# Fitting a minibinder to S-adenosylmethionine decarboxylase

The target is a bacterial S-adenosylmethionine decarboxylase proenzyme, the precursor of an enzyme in polyamine synthesis. The site spans several β-strands, a neighboring helix and arginine-bearing loops.

Target sequence: MDTRGRHLLVEYHGCAEGLLDDLAAVEALMNRAAVAANTTVVASVFHPFQPQGVSGVVVIEESHLSIHTWPEYGYAAVDFYTCGQGIPEEAHAVLREGLGAERAEVMTIDRGLALRGRGCRVRAHVAEGSDGTVSYREPAPSESAPRPAARGEAAP

The starting binder has 89 residues and meets the site mainly through its second helix: GPDGTISPEEFREVKATMETHIARHNKIKAKYEATGKISLKNMLLADDGLSVIQDLYDQYGHLSPELREIAAKAIPIMREFVDHLKKHN

Here is the predicted structure of the unmutated complex.
């Protein structure tokens, strides 16, 4: 439990127009997300880019949250890294809603030294659609991986 | 600690952690059973709860029969729900 943490890597797609290039709004939303995750904000830095886009980090007592936006694609890449007292899934919920993202994709990762158990590993990969439907994603299959045959299809 | 002993304080902390995560998992399960729907947040939290209980079982189950029993009873139930979510979502 000394180094144990949870890391969420999040892809937000179809975000609301204008929001991803608004430095003050992105900063406020990221700080709100940190509070929702039951974490304590220590400091933050946010930087605007030319011609557009924002990058920022919120340092919390136990790790960080970060964001980089591509307003031209309505896309934001986010990570939430916290130890076991924080609830990064709550930060995701705040950001999904606040960014107006139409869909999201989340990869969850366990971090830390492997003491008597699991060390660093990918735990889950989940996607959320525009209608709120959620699905697990499998690792990408190799090109030769079989697929279930459709009824009536001839096998090769 | 995990050095082969558990203090009364450590026991209370681990037990409280187990109970908290089991209760959260059960609340998520009950909401899903009532609505037939699950948010991405709750799907991730259900998975996290199972992972936490499994890790605490692995770390402390051999140090305390009570902690072992709490985790051993919870894990199959929690895993069944997570597996169900994976099949239907």
């Amino acid at each position: 439990m000394d180094t144990r943490g949870r890391h969420l890597l999040v892809e937000y797609h179809g975000c609301a127009e204008g929001l991803l290039d608004d430095l003050a709004a992105v900063e406020a939303l990221m700080n709100r997300a940190a509070v929702a995750a039951n974490t304590t904000v220590v400091a933050s830095v946010f930087h605007p880019f030319q011609p557009q886009g924002v990058s920022g980090v919120v340092v919390i007592e136990e790790s960080h949250l970060s964001i980089h936006t591509w307003p031209e694609y309505g896309y934001a890449a986010v990570d939430f890294y916290t130890c076991g007292q924080g609830i990064p899934e709550e930060a995701h919920a705040v950001l999904r809603e606040g960014l107006g993202a139409e869909r999201a994709e989340v990869m969850t990762i366990d971090r830390g030294l492997a003491l008597r158990g699991r060390g660093c590993r990918v735990r889950a990969h989940v996607a959320e659609g525009s209608d709120g439907t959620v699905s697990y994603r499998e690792p990408a299959p190799s090109e030769s991986a079989p697929r279930p045959a459709a009824r009536g299809e001839a096998a090769p | 600690g995990p050095d082969g002993t558990i203090s009364p304080e450590e026991f209370r902390e681990v037990k409280a952690t187990m109970e908290t995560h089991i209760a959260r998992h059960n609340k998520i399960k009950a909401k899903y059973e009532a609505t037939g729907k699950i948010s991405l947040k709750n799907m991730l939290l259900a998975d996290d709860g199972l992972s936490v209980i499994q890790d605490l079982y692995d770390q402390y189950g051999h140090l305390s029969p009570e902690l072992r029993e709490i985790a051993a009873k919870a894990i199959p139930i929690m895993r069944e729900f997570v597996d169900h979510l994976k099949k239907h979502n």

All structures and outcomes here are computed by a model, and although plausible, none has been checked by experiment.

## The valine patch

The first variant changes binder Met43 to Phe, and it ranks better than the start. Both side chains rest on the target's Val126, Val134 and Tyr136, so the benefit may come from a rigid ring fitting this nonpolar surface more snugly than flexible methionine. The binder's Leu44 also reaches target Thr108, and its Asn89 forms a backbone hydrogen bond with Tyr136. This becomes the running best.

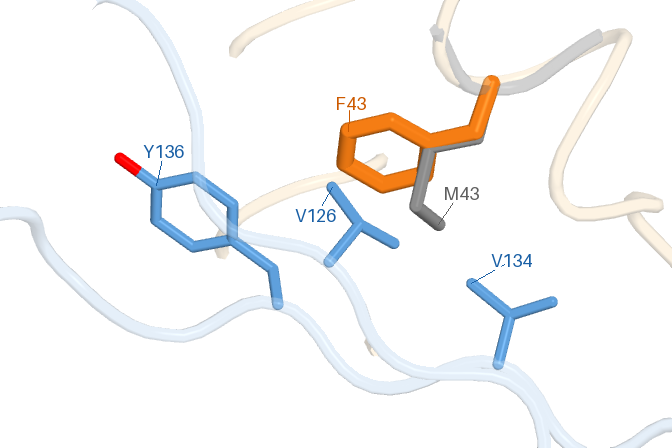
Met43 to Phe beside Val126, Val134 and Tyr136, with the old side chain gray, the new one orange and target residues blue. Each close-up shows one of several predicted models, with close polar atoms joined by dashes; a bond that most other predictions lack is treated as absent in the text.

Next, binder Leu40 to Ala is predicted to be beneficial. Leucine lies against the target's His92, Val106, Val126 and Glu128. Alanine keeps only Glu128, but adds a hydrogen bond to it through the binder's backbone. A smaller side chain may let the helix settle closer, repaying the lost packing. Ala40 is carried forward.

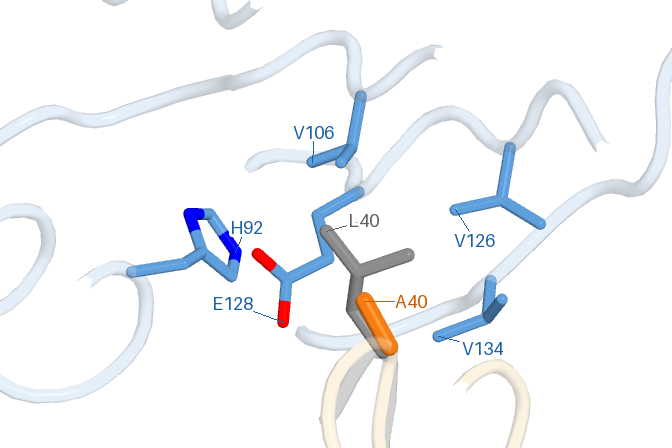
Leu40 to Ala among target His92, Val106, Val126 and Glu128.

## Along the second helix and out to the tail

Four binder edits come together: Leu44 to Tyr, Asp47 to Arg, Asp48 to Gly and Gln54 to Glu. The variant ranks far worse, and the model cannot place it on the target with confidence. Previously, Leu44 touched target Glu89, Val106 and Val126, Asp47 paired with Arg123, and Asp48 with Arg6 and Arg123. Removing both acids and putting a positive charge near Arg123 could be costly, though no single edit can be blamed.

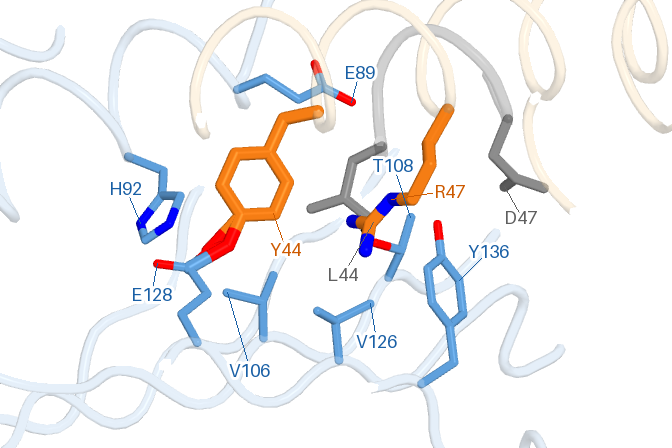
Leu44 to Tyr and Asp47 to Arg, with target Glu89, Val106, Val126 and Tyr136.

With Asp55 to Ser, Asp58 to His, Lys86 to Tyr and Asn89 to Ser, the binder scores far below the running best. Ser55 gives up the salt bridges to target Arg4 and Arg118, and binder Phe43 loses Tyr136. His58 gains a hydrogen bond to the backbone of target Arg116, while Tyr86 stays on Tyr136 and Ser89 meets Ser135. These contacts apparently cannot offset the losses.

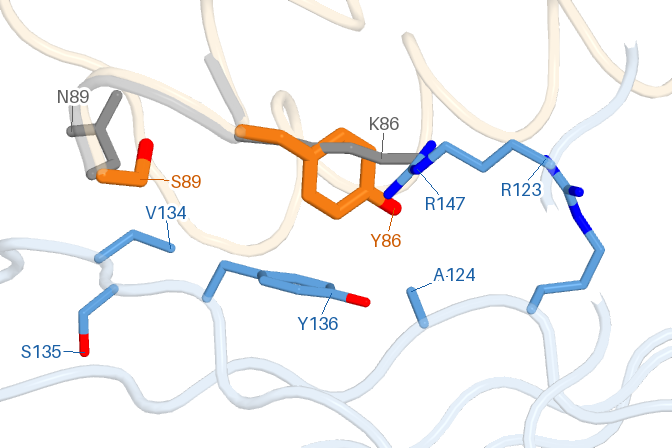
Asn89 to Ser and Lys86 to Tyr near target Val134, Ser135 and Tyr136.

## The arginine cluster

Another variant combines binder Asp48 to Asn, Gln54 to Lys, Gln59 to Asp and Ala72 to Gly, and is superior by the score. Asn48 replaces salt bridges to target Arg6 and Arg123 with hydrogen bonds. Position 59, previously without a lasting contact, now forms salt bridges with Arg4 and Arg116. Lys54 only grazes Arg118, as glutamine did, and position 72 stays off the target. The new acid is an appealing explanation, but its effect is not isolated. All four edits join the running best.

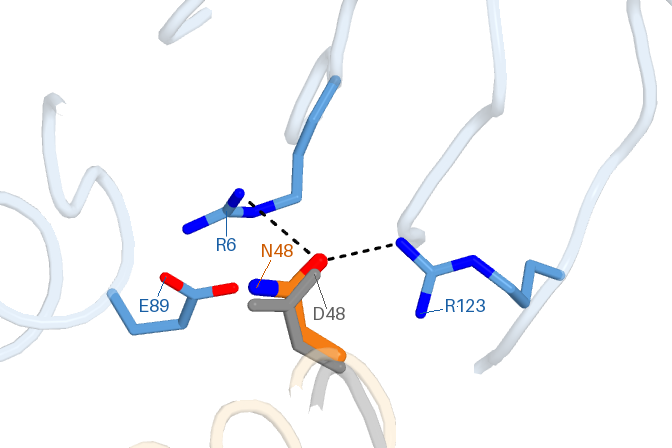
Asp48 to Asn beside target Arg6, Glu89 and Arg123.

Binder Ser51 to Asp is predicted to be deleterious. Serine simply rests against target Arg123. Aspartate forms salt bridges with Arg121 and Arg123, but also approaches the negatively charged Asp110, and binder Asn48 loses its hydrogen bonds. Repulsion and a disturbed neighbor probably outweigh the new pairings.

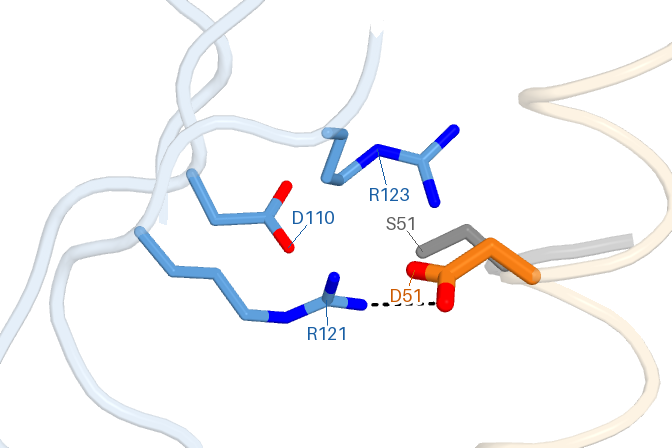
Ser51 to Asp with target Asp110, Arg121 and Arg123.

## The nonpolar middle of the site

Changing binder Phe43 to Ile ranks worse. In the running best, the ring covers target Val126 and Tyr136. Isoleucine touches Val134 and Tyr136 but leaves Val126, and salt bridges from binder Asp47 to Arg123 and Asp55 to Arg4 disappear. Since methionine also trailed phenylalanine, shape seems to matter here as well as hydrophobicity.

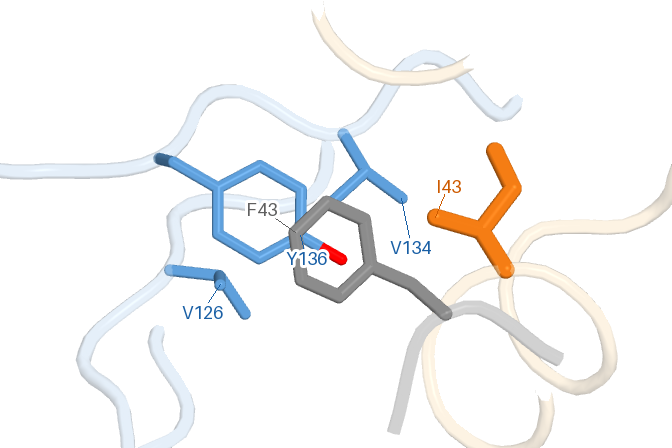
Phe43 to Ile against target Val126, Val134 and Tyr136.

Binder Leu44 to Phe scores far below the running best. The ring keeps leucine's partners, target Val106 and Val126, and adds Glu89, Thr108 and Ala124. Further along the helix, however, Asn48 and Ser51 both let go of Arg123. The extra bulk may prop the helix out of position, a reminder that touching more residues need not mean fitting better.

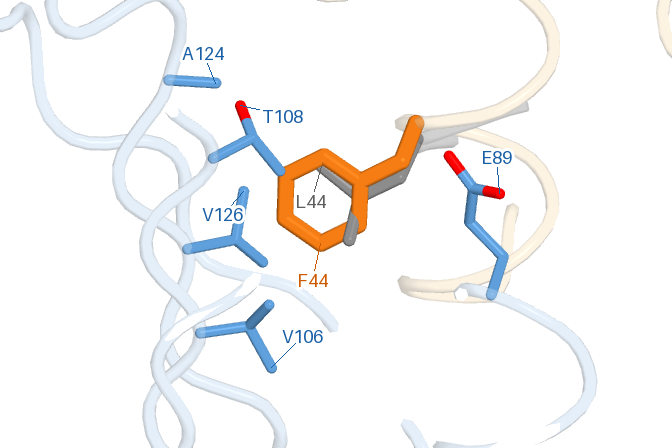
Leu44 to Phe among target Glu89, Val106, Thr108, Ala124 and Val126.

## The charged flanks

A variant with binder Lys41 to Arg, Ser51 to Thr, Asp58 to Glu and Asp59 to Leu is inferior by the score. Arg41 preserves lysine's contacts, including the salt bridge to target Glu90, and Thr51 adds a hydrogen bond to Arg123. Glu58 shifts its salt bridge from Arg118 to Arg116. Leu59 touches target Leu115 but abandons the pairings with Arg4 and Arg116, perhaps the most costly of these changes.

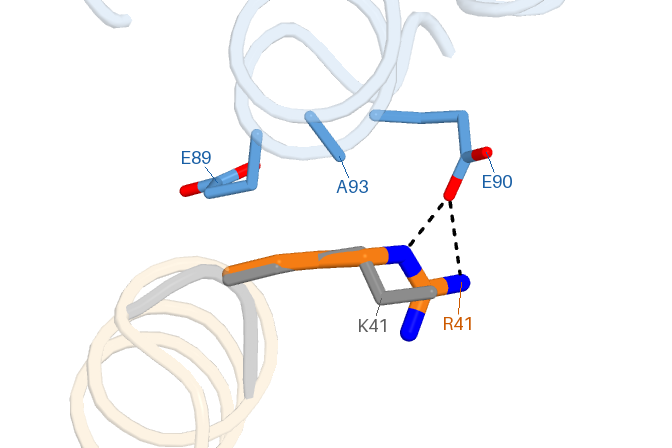
Lys41 to Arg beside target Glu89, Glu90 and Ala93.

On its own, binder Asp47 to Phe ranks worse. A salt bridge with target Arg123 gives way to packing against Arg123, Ala124 and Tyr136. Binder Asn48 loses its hydrogen bond to Arg123, while Asp55 trades Arg4 for Arg121 and nears the like-charged Asp110. The acid at 47 may help hold this polar network together.

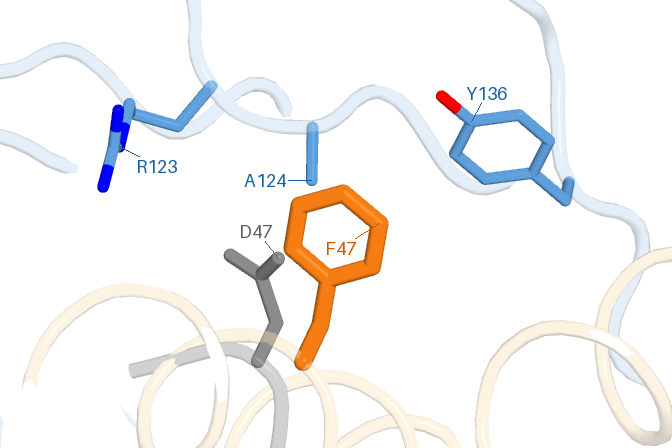
Asp47 to Phe with target Arg123, Ala124 and Tyr136.

Binder Arg24 to Met, Ile38 to Glu, Asn48 to His and Lys54 to Arg are together predicted to be strongly deleterious. His48 keeps a hydrogen bond to target Arg6 but not Arg123, and binder Asp55 loses Arg4. Glu38 gains a hydrogen bond to the backbone of Val134, while positions 24 and 54 lose only glancing contacts. Histidine may fit poorly between the arginines, though the other edits could contribute.

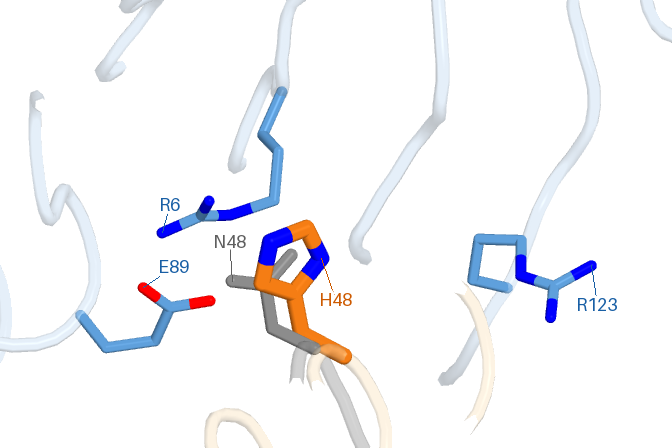
Asn48 to His near target Arg6, Glu89 and Arg123.

Combining Ala40 to Gly, Asp47 to Val, Asp58 to Phe and Lys86 to Glu leaves the binder scoring below the running best. Its pose shifts. Gly40 loses the hydrogen bond to target Glu128, Val47 swaps Arg123 for Val126 and Tyr136, and Phe58 merely brushes Arg118, its former salt-bridge partner. Glu86 gains a hydrogen bond to Tyr136's backbone, but Asn48 leaves both arginines. Losing anchors all along the helix plausibly lets it slide.

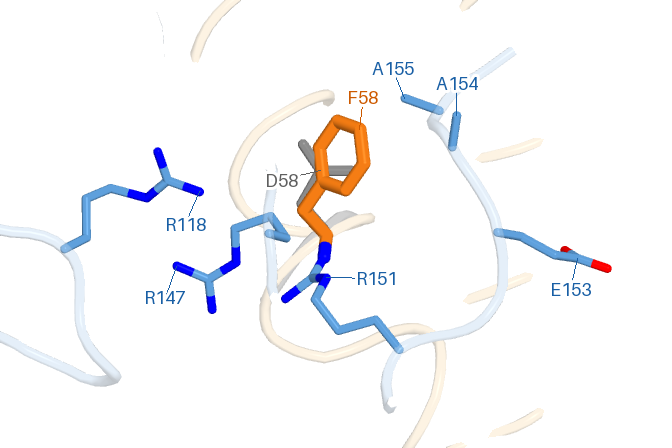
Asp58 to Phe, with the old binder laid onto the new pose, near target Arg118, Arg147 and Glu153.

## Around the target's Arg4 and Arg6

Binder Asp55 to Asn is predicted to be neutral. Salt bridges with target Arg4 and Arg118 become packing against the first and a hydrogen bond to the second. A similarly sized polar group that keeps both partners appears sufficient without the charge. The running best retains Asp55.

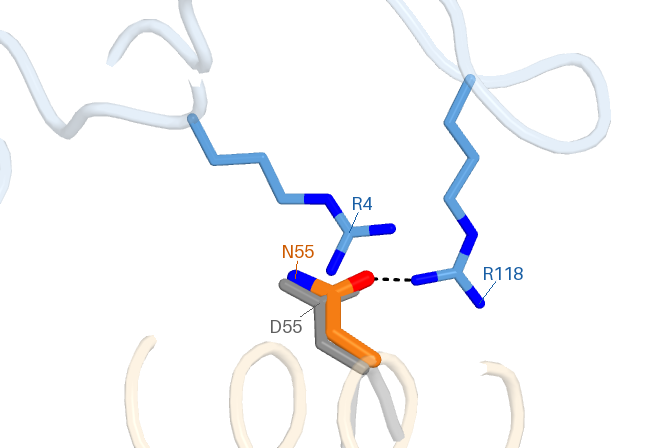
Asp55 to Asn beside target Arg4 and Arg118.

The variant carrying binder Thr17 to Leu, Leu45 to Tyr, Asn48 to His and Asp55 to Glu ranks far worse. Leu17 still only skims target Gln85, and Tyr45 keeps leucine's partners, Ile87 and Glu89. His48 again misses Arg123. The longer Glu55 holds Arg4 but loses its salt bridge to Arg118 and approaches Asp110. Either of these last two changes could hurt.

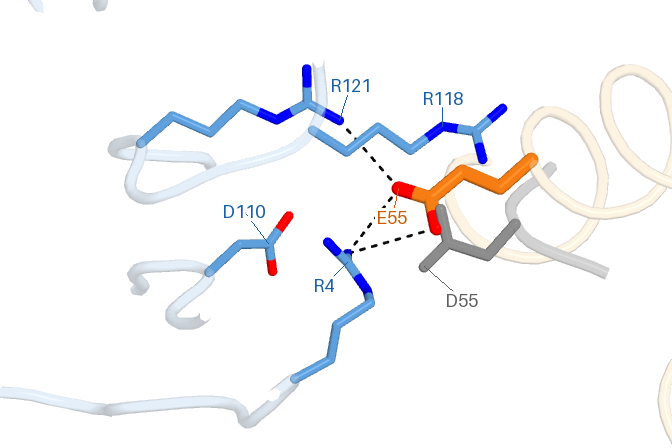
Asp55 to Glu with target Arg4, Asp110 and Arg118.

Binder Arg24 to Met, Asn48 to Ser, Asp58 to Tyr and Asp59 to Glu give a variant that is inferior by the score. Met24 loses a faint contact with target Ile87. Ser48 keeps hydrogen bonds to Arg6 and Arg123 and adds one to Glu89. However, Tyr58 cannot form the salt bridge with Arg118, and Glu59 retains Arg4 but loses Arg116. Weaker pairing with that target loop is a possible cause.

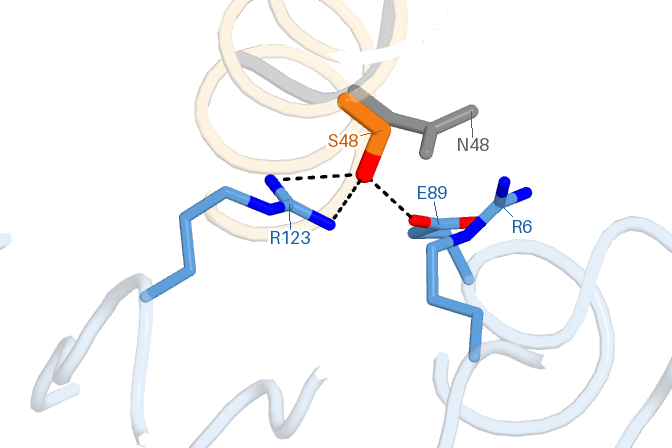
Asn48 to Ser among target Arg6, Glu89 and Arg123.

## What this target wants

The overall best carries Leu40 to Ala, Met43 to Phe, Asp48 to Asn, Gln54 to Lys, Gln59 to Asp and Ala72 to Gly. It ranks far better than the start, with a confidently predicted interface.

Final sequence: GPDGTISPEEFREVKATMETHIARHNKIKAKYEATGKISAKNFLLADNGLSVIKDLYDDYGHLSPELREIAGKAIPIMREFVDHLKKHN

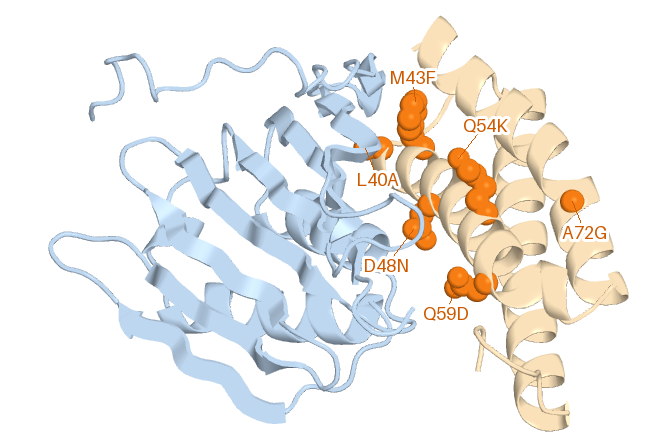
The final complex, with the target pale blue, the binder pale orange and side chains that differ from the start as orange spheres.

The predictions favor a helix with carefully sized nonpolar residues at one end: small Ala40 by the target's Glu128, aromatic Phe43 on Val126 and Tyr136, and Leu44 on Val106 and Val126. Binder Lys41 pairs with Glu90, Leu45 rests on Ile87 and Glu89, and Lys86 and Asn89 meet Tyr136, though none of these four was edited alone.

Toward the target's arginines, the predictions favor short polar side chains: Asp47 and Ser51 at Arg123, and Asp or Asn at 55 by Arg4 and Arg118. Asn48 spanning Arg6 and Arg123, and Asp58 and Asp59 facing Arg4, Arg116 and Arg118, also look suitable, on evidence from combined edits.

The modelled outcomes argue against leucine at 40, isoleucine at 43, an aromatic ring at 44 or 47, and possibly histidine at 48. Even on this arginine-rich surface, they discourage an acid at 51, where it lands near the target's Asp110.